Biochemist: The target is the archaeal UPF0147 protein Calag_0242: MSVQASTEEKLKMAINILTGIINDTAVPRNIRRAAANALTYLRDTKLSAGVKAANAISSLDEISQDPNMPFHARTRIWQVLSMLETIKD

The starting nanobody, numbered sequentially along its chain, is: QLQLVETGGGLVKPGGSLRLSCVVSGFTLIIYFSAWVRQAPGKELEWVSSIRESTGKPYYEDSVKGRFTISTDNAKNTLYLQMSSLKPEDTAVYYCARIVSGPGIEPYWGQGTQVTVSS

Computed backbone of the complex, before any changes:
Amino acid sequence: MSVQASTEEKLKMAINILTGIINDTAVPRNIRRAAANALTYLRDTKLSAGVKAANAISSLDEISQDPNMPFHARTRIWQVLSMLETIKD
Amino acid sequence: QLQLVETGGGLVKPGGSLRLSCVVSGFTLIIYFSAWVRQAPGKELEWVSSIRESTGKPYYEDSVKGRFTISTDNAKNTLYLQMSSLKPEDTAVYYCARIVSGPGIEPYWGQGTQVTVSS
Repeated sequence: MSVQASTEEKLKMAINILTGIINDTAVPRNIRRAAANALTYLRDTKLSAGVKAANAISSLDEISQDPNMPFHARTRIWQVLSMLETIKD
Repeated sequence: QLQLVETGGGLVKPGGSLRLSCVVSGFTLIIYFSAWVRQAPGKELEWVSSIRESTGKPYYEDSVKGRFTISTDNAKNTLYLQMSSLKPEDTAVYYCARIVSGPGIEPYWGQGTQVTVSS
């Protein structure tokens, strides 16, 4: 049985991955914009961890259907969505 | 000890059907996100379909919409891809990828199964 990362560790990992997407010029602008919007929610000190995660998921879900997302960005978005889904209040 | 095993590939004529399976074995797992990816000869990897396990929401690449159906059987930790109306351009090695519980919540890949669509 493996030990799950804490909520704070998951948030930090999600922020790091999204920051990488935002800075990757090979990723289309609409995808980088959605990543930036998600990041805004994750950094909002007025939100609980569960609300941060839910809002960030909502921001990313729209682009998860984008057929033009480069493969490397897609796998990272999958990883972020998976992390955020484990975060509950 | 975690293994992803793909089955169900083969040779099929245009218009035919195949069902691919991907089974996760090992310890008790929570599976968050699952996907099928393919690589045709001489081409880069191409995302085909994915499913968010918590909601069951499927996603499809445009060229397979209406022809392929992704699904899961959580009781058996199995991911499926039902392929119908197969075309020669669907010829590829198909890989499953699954995001599972663990310290890093990282993707795991299977070895691939060959799908060949030809007359």

Structural biologist: All structures and binding effects here are computed predictions, not laboratory measurements.

Biochemist: Would the S54→I, P103→F variant hurt the binder's grip on the target?

Structural biologist: No, predicted binding improves greatly, making this the current lead. In CDR2, I54 packs against target E85, where serine made a hydrogen bond. Binder T55 gains a hydrogen bond to E85, and the binder's Y60 backbone gains one to target Q65. F103, in CDR3, finds no stable contact, but neither mutation can take sole credit.

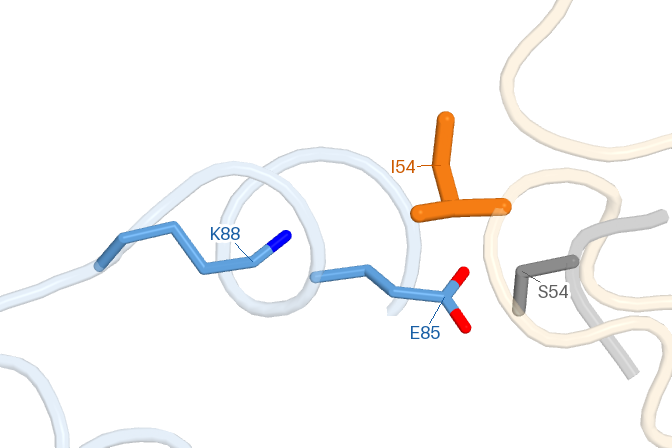
S54→I beside target E85 and K88, with the old side chain gray, the new one orange and target residues blue. These views use one predicted model apiece and draw its polar contacts as dashes; the discussion ignores those that don't recur across predictions.

Biochemist: Up, down, or flat: binding after K57→D and Y59→Q?

Structural biologist: Down, by prediction. Binder K57 forms a salt bridge with target D61, which aspartate loses and might even repel. Binder Q59 hydrogen-bonds to target S64 but gives up tyrosine's bond to D61. That acid loses two CDR2 partners, a plausible reason for the drop.

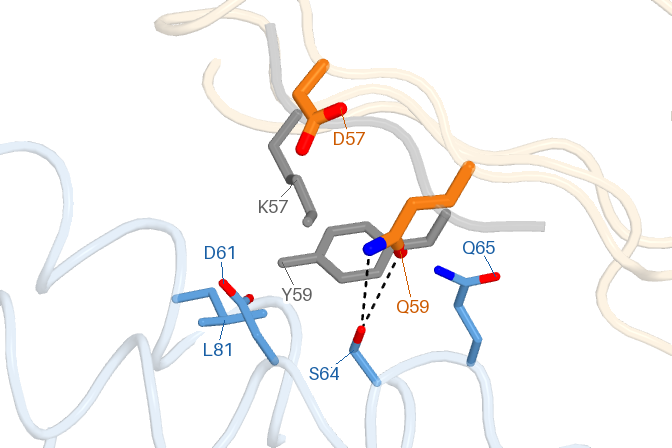
K57→D and Y59→Q with target D61, S64, Q65 and L81.

Biochemist: Tell me whether the I30→N variant gains or loses affinity.

Structural biologist: It loses a great deal of predicted affinity. Neither side chain at this CDR1 position steadily touches the target, yet the pose shifts, and binder I54 and T55 let go of target E85. Direct contacts don't explain the shift.

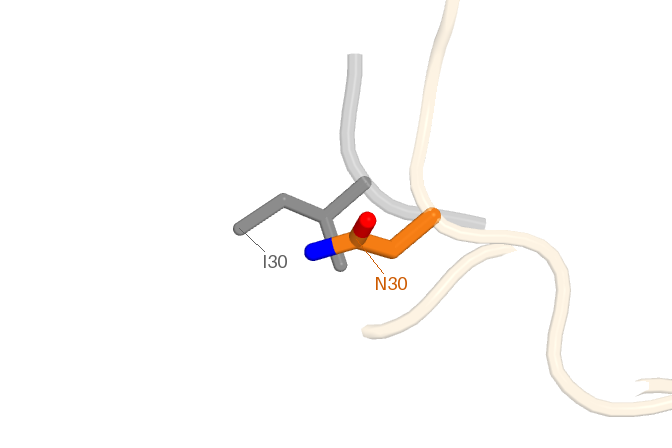
I30→N, with no target residue close enough to draw.

Biochemist: Would Y32→F with I54→S bind weaker than the current lead, or stronger?

Structural biologist: Weaker is the prediction. Either ring at binder position 32 rests against target S82 and T86. Binder S54 trades packing for a hydrogen bond to target E85, while binder T55 loses its hold there, so the cost may lie in CDR2.

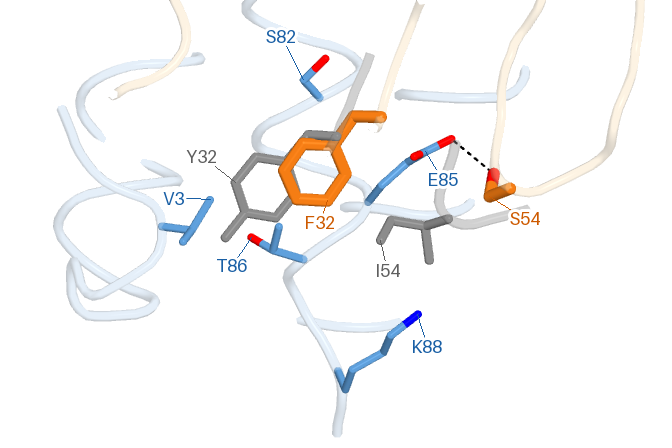
Y32→F and I54→S near target S82, E85 and T86.

Biochemist: Would T55→S with G102→I hurt the grip?

Structural biologist: No, it improves in the model, and both mutations join the current lead. Glycine had no lasting contact, whereas binder I102 packs against target K10, S82 and M83. Binder S55 keeps the hydrogen bonds to target E85, though not threonine's packing. The newly buried hydrophobic surface probably outweighs that loss and the packing surrendered by binder I99 and I105.

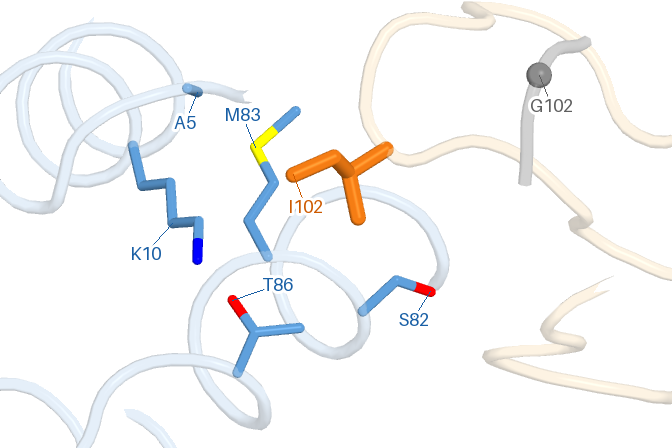
G102→I near target K10, S82 and M83, with the old binder laid onto the new pose.

Biochemist: Is binding up, down, or flat after F33→Y and I54→S?

Structural biologist: Predicted binding is sharply down. Binder Y33 keeps phenylalanine's contact with target W78 but loses L81, perhaps because a hydroxyl suits that hydrophobic patch poorly. Binder S54 hydrogen-bonds to target E85 instead of packing against E85 and T86, and neighbouring S55 loses a bond to E85.

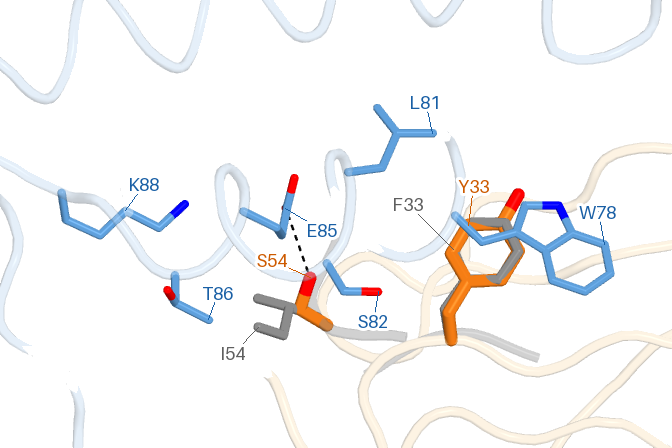
F33→Y and I54→S near target W78, L81, E85 and T86.

Biochemist: Does the S101→D variant gain or lose affinity?

Structural biologist: It gains predicted affinity and becomes the current lead. Serine had no steady partner, while binder D101 makes a backbone hydrogen bond with target Q79. Binder I105 gains one with target R76, and binder F103 moves from target M13 to E9 and K10. I infer that aspartate helps arrange CDR3, since it forms no salt bridge with the target.

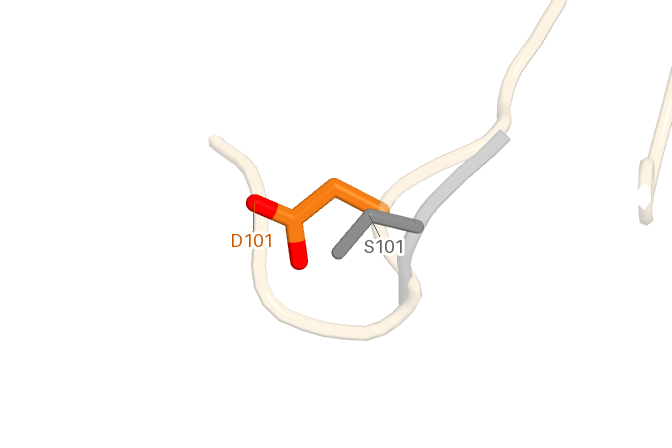
S101→D, with no target residue near enough to show.

Biochemist: Would I54→S with I105→P bind weaker or stronger?

Structural biologist: Weaker, according to the model. Binder P105 preserves the backbone bond with target R76, but the smaller S54 touches only target E85, losing T86. Target Q79 also loses its contacts with binder I99 and D101, although it gains a backbone bond with binder G104.

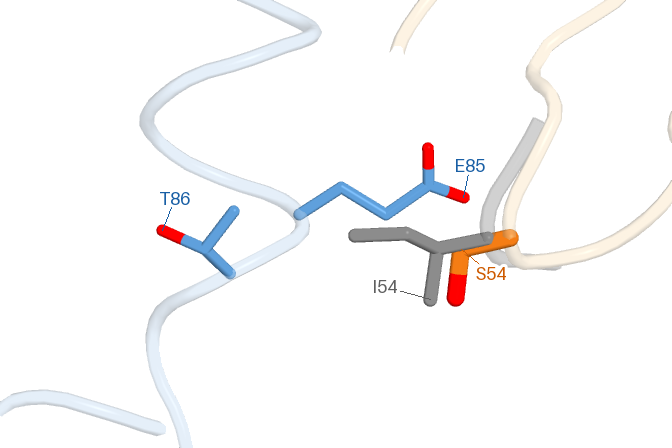
I54→S beside target E85 and T86.

Biochemist: Would D101→N with G104→Y loosen the grip?

Structural biologist: Yes, binding is expected to weaken. Binder Y104 makes a backbone bond with target Q79, which glycine only grazed, but N101 loses aspartate's bond there. Binder F103 slides from target E9 and K10 to A5 and M13. Either the lost charge or the lost glycine flexibility could be rearranging the loop.

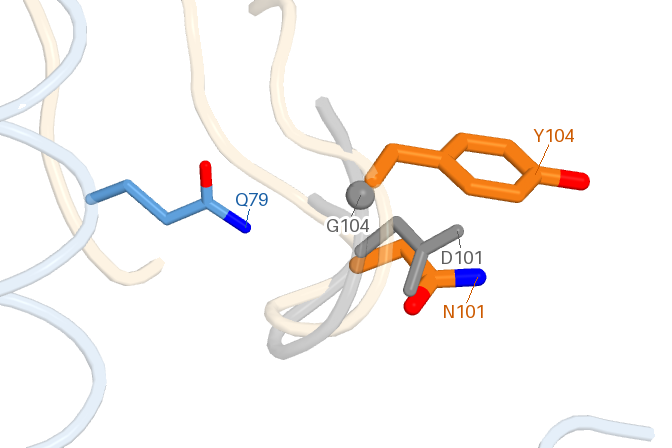
D101→N and G104→Y with target Q79.

Biochemist: Up, down, or flat after Y59→F and I99→L?

Structural biologist: Far down, in the prediction. Binder F59 retains the ring's packing but lacks the hydroxyl that bonds to target D61. Binder I99 sits against target W78 and Q79, while leucine, branched differently, hardly reaches them. Both mutations look conservative, yet each removes a specific interaction.

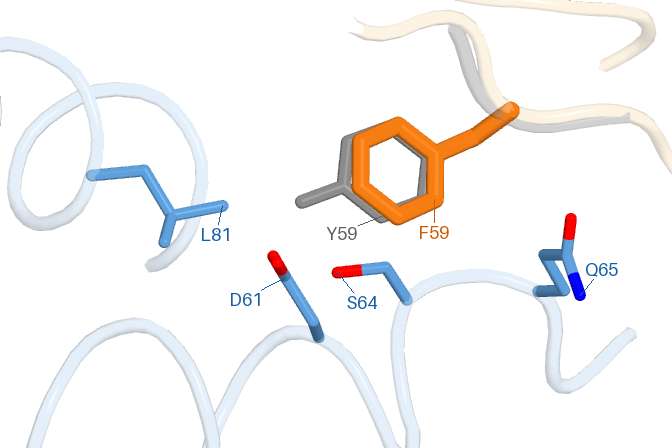
Y59→F with target D61, S64, Q65 and L81.

Biochemist: Tell me whether G104→V with I105→P gains or loses affinity.

Structural biologist: Neither; computed affinity is about unchanged, and the current lead stays. Binder position 104 still only brushes the target, and P105 keeps the backbone bond with target R76. Binder I99 and D101 lose their contacts with target Q79, so those appear dispensable in this setting.

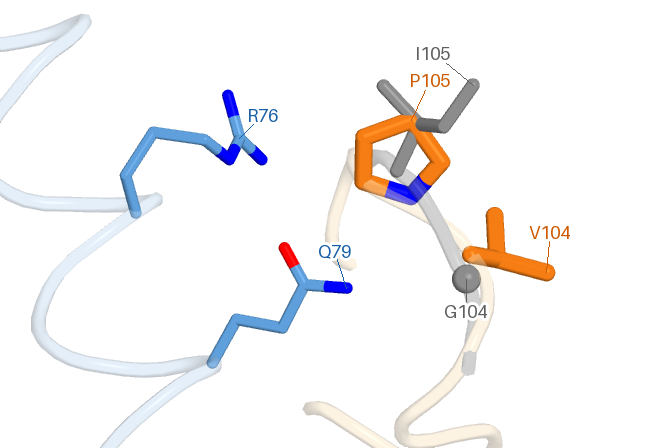
G104→V and I105→P beside target R76 and Q79.

Biochemist: Would I30→N, made on the current lead, bind weaker or stronger?

Structural biologist: Probably neither; the predictions are roughly equal, so I30 stays. Neither residue holds the target, and this time no other contacts change. The earlier penalty apparently depends on the surrounding sequence; perhaps the added CDR3 contacts now steady the pose.

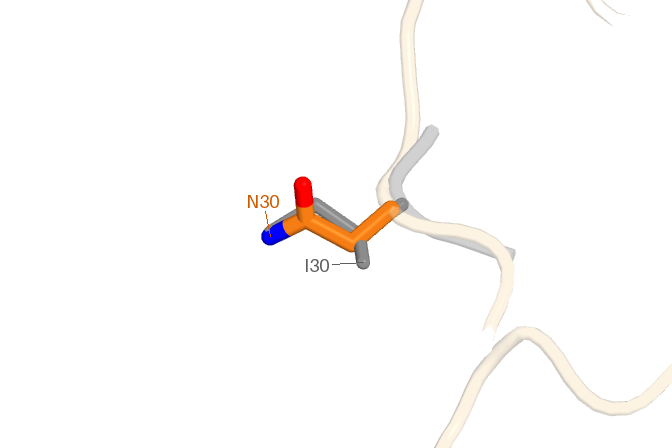
I30→N, with no target residue within drawing range.

Biochemist: Would Y32→R with I102→V hurt the grip?

Structural biologist: Yes, modelled binding weakens greatly. Binder R32 still lies against target S82 and T86, but puts a flexible, charged chain in place of a ring. The shorter binder V102 keeps target M83 while losing S82 and the backbone bond with Q79. Either mutation could be responsible.

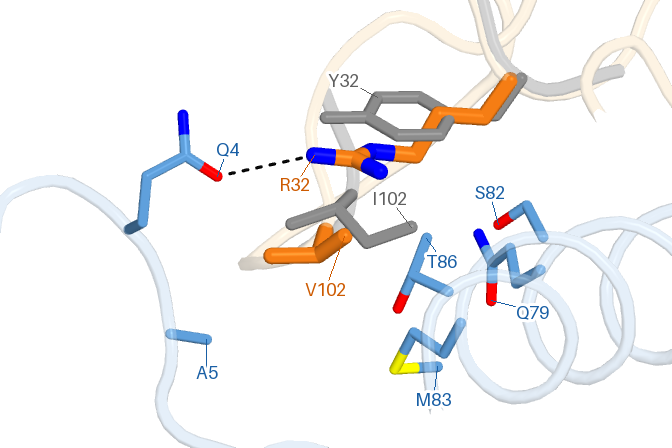
Y32→R and I102→V near target Q79, S82, M83 and T86.

Biochemist: Up, down, or flat: binding after P107→H?

Structural biologist: Steeply down, the model predicts. Binder P107 fits against target T75 and W78, and histidine keeps only T75. Binder W47, I99 and I102 each lose a packing contact too. Proline's compact, rigid ring probably both suits the space beside W78 and braces CDR3.

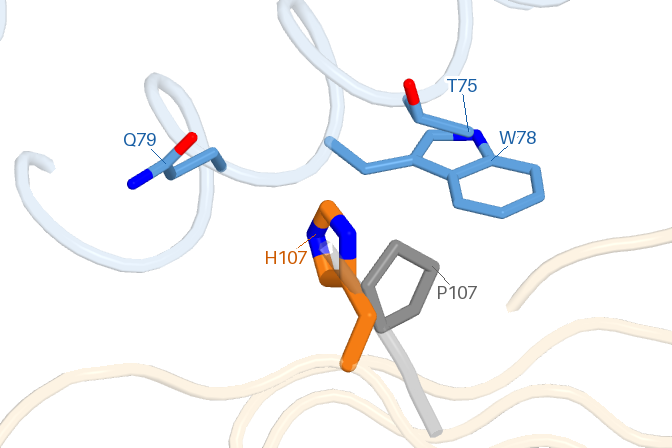
P107→H with target T75, W78 and Q79.

Biochemist: Does I54→S with F103→P gain or lose affinity?

Structural biologist: It loses heavily in predicted affinity. Restoring these starting residues removes binder F103's packing against target E9 and K10, and leaves a hydrogen bond to target E85 in place of binder I54's packing. The pose shifts, and binder S55 loses its bonds to E85. The hydrophobic pair seems to help seat both loops.

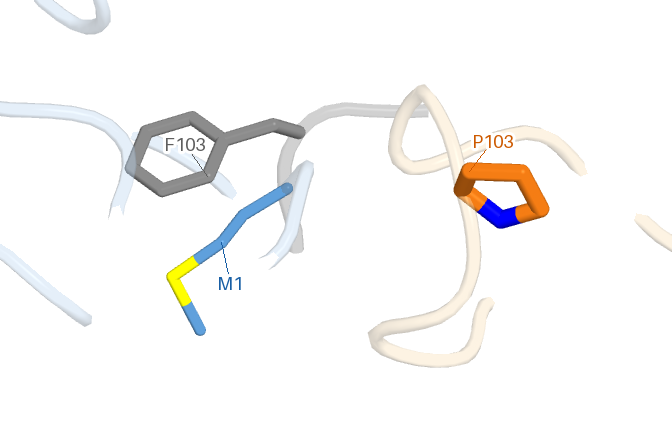
F103→P with target M1, the old binder laid onto the new pose.

Biochemist: Would P58→S bind weaker than the current lead, or stronger?

Structural biologist: About equally, by prediction, so it isn't kept. Either residue at this CDR2 position merely skims target Q65. Binder R52 gains a salt bridge with target D61 and binder F33 loses target L81, with no clear net effect.

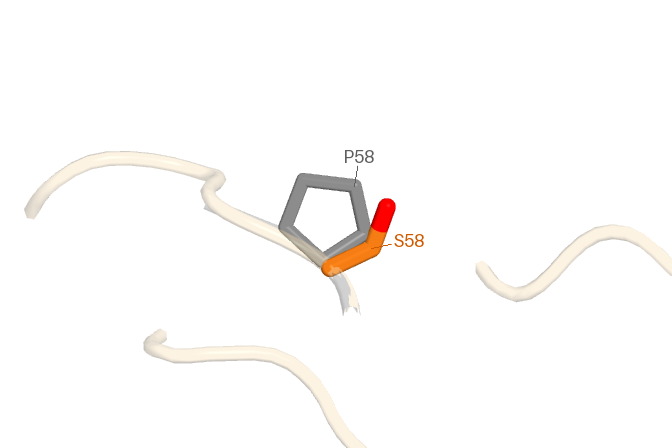
P58→S, with no target residue close enough to appear.

Biochemist: Which design is best overall?

Structural biologist: The one carrying S54→I, T55→S, S101→D, G102→I and P103→F, predicted to bind far better than the start: QLQLVETGGGLVKPGGSLRLSCVVSGFTLIIYFSAWVRQAPGKELEWVSSIREISGKPYYEDSVKGRFTISTDNAKNTLYLQMSSLKPEDTAVYYCARIVDIFGIEPYWGQGTQVTVSS

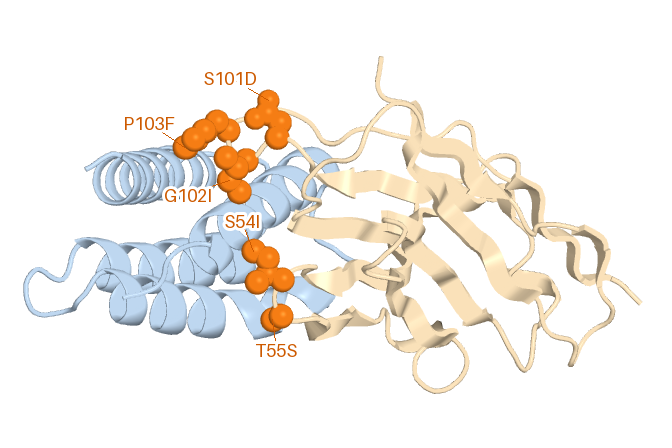
The whole final complex, target pale blue and binder pale orange, with side chains that differ from the start as orange spheres.

Biochemist: What does this target want from a binder?

Structural biologist: The predictions favor hydrophobic cover for its helices. Binder F33, A35, I99 and P107 surround target W78, while framework V37, L45, W47 and W109 cover target F71. Around that core, they favor an aromatic residue at binder 32 against target S82 and T86, isoleucine at 54 against E85 and T86, isoleucine at 102 against S82 and M83, and phenylalanine at 103 against E9 and K10.

They also favor polar partners for the target's acids: binder K57 and Y59 for D61, and binder R52 and S55 for E85. Aspartate is preferred at binder 101, where CDR3 makes backbone bonds with target Q79 and R76.

In the binder, they argue against histidine at 107 and, less certainly because these mutations come in pairs, against shrinking 54 or 102, reversing the charge at 57, removing the hydroxyl at 59, adding one at 33, or changing the branching at 99.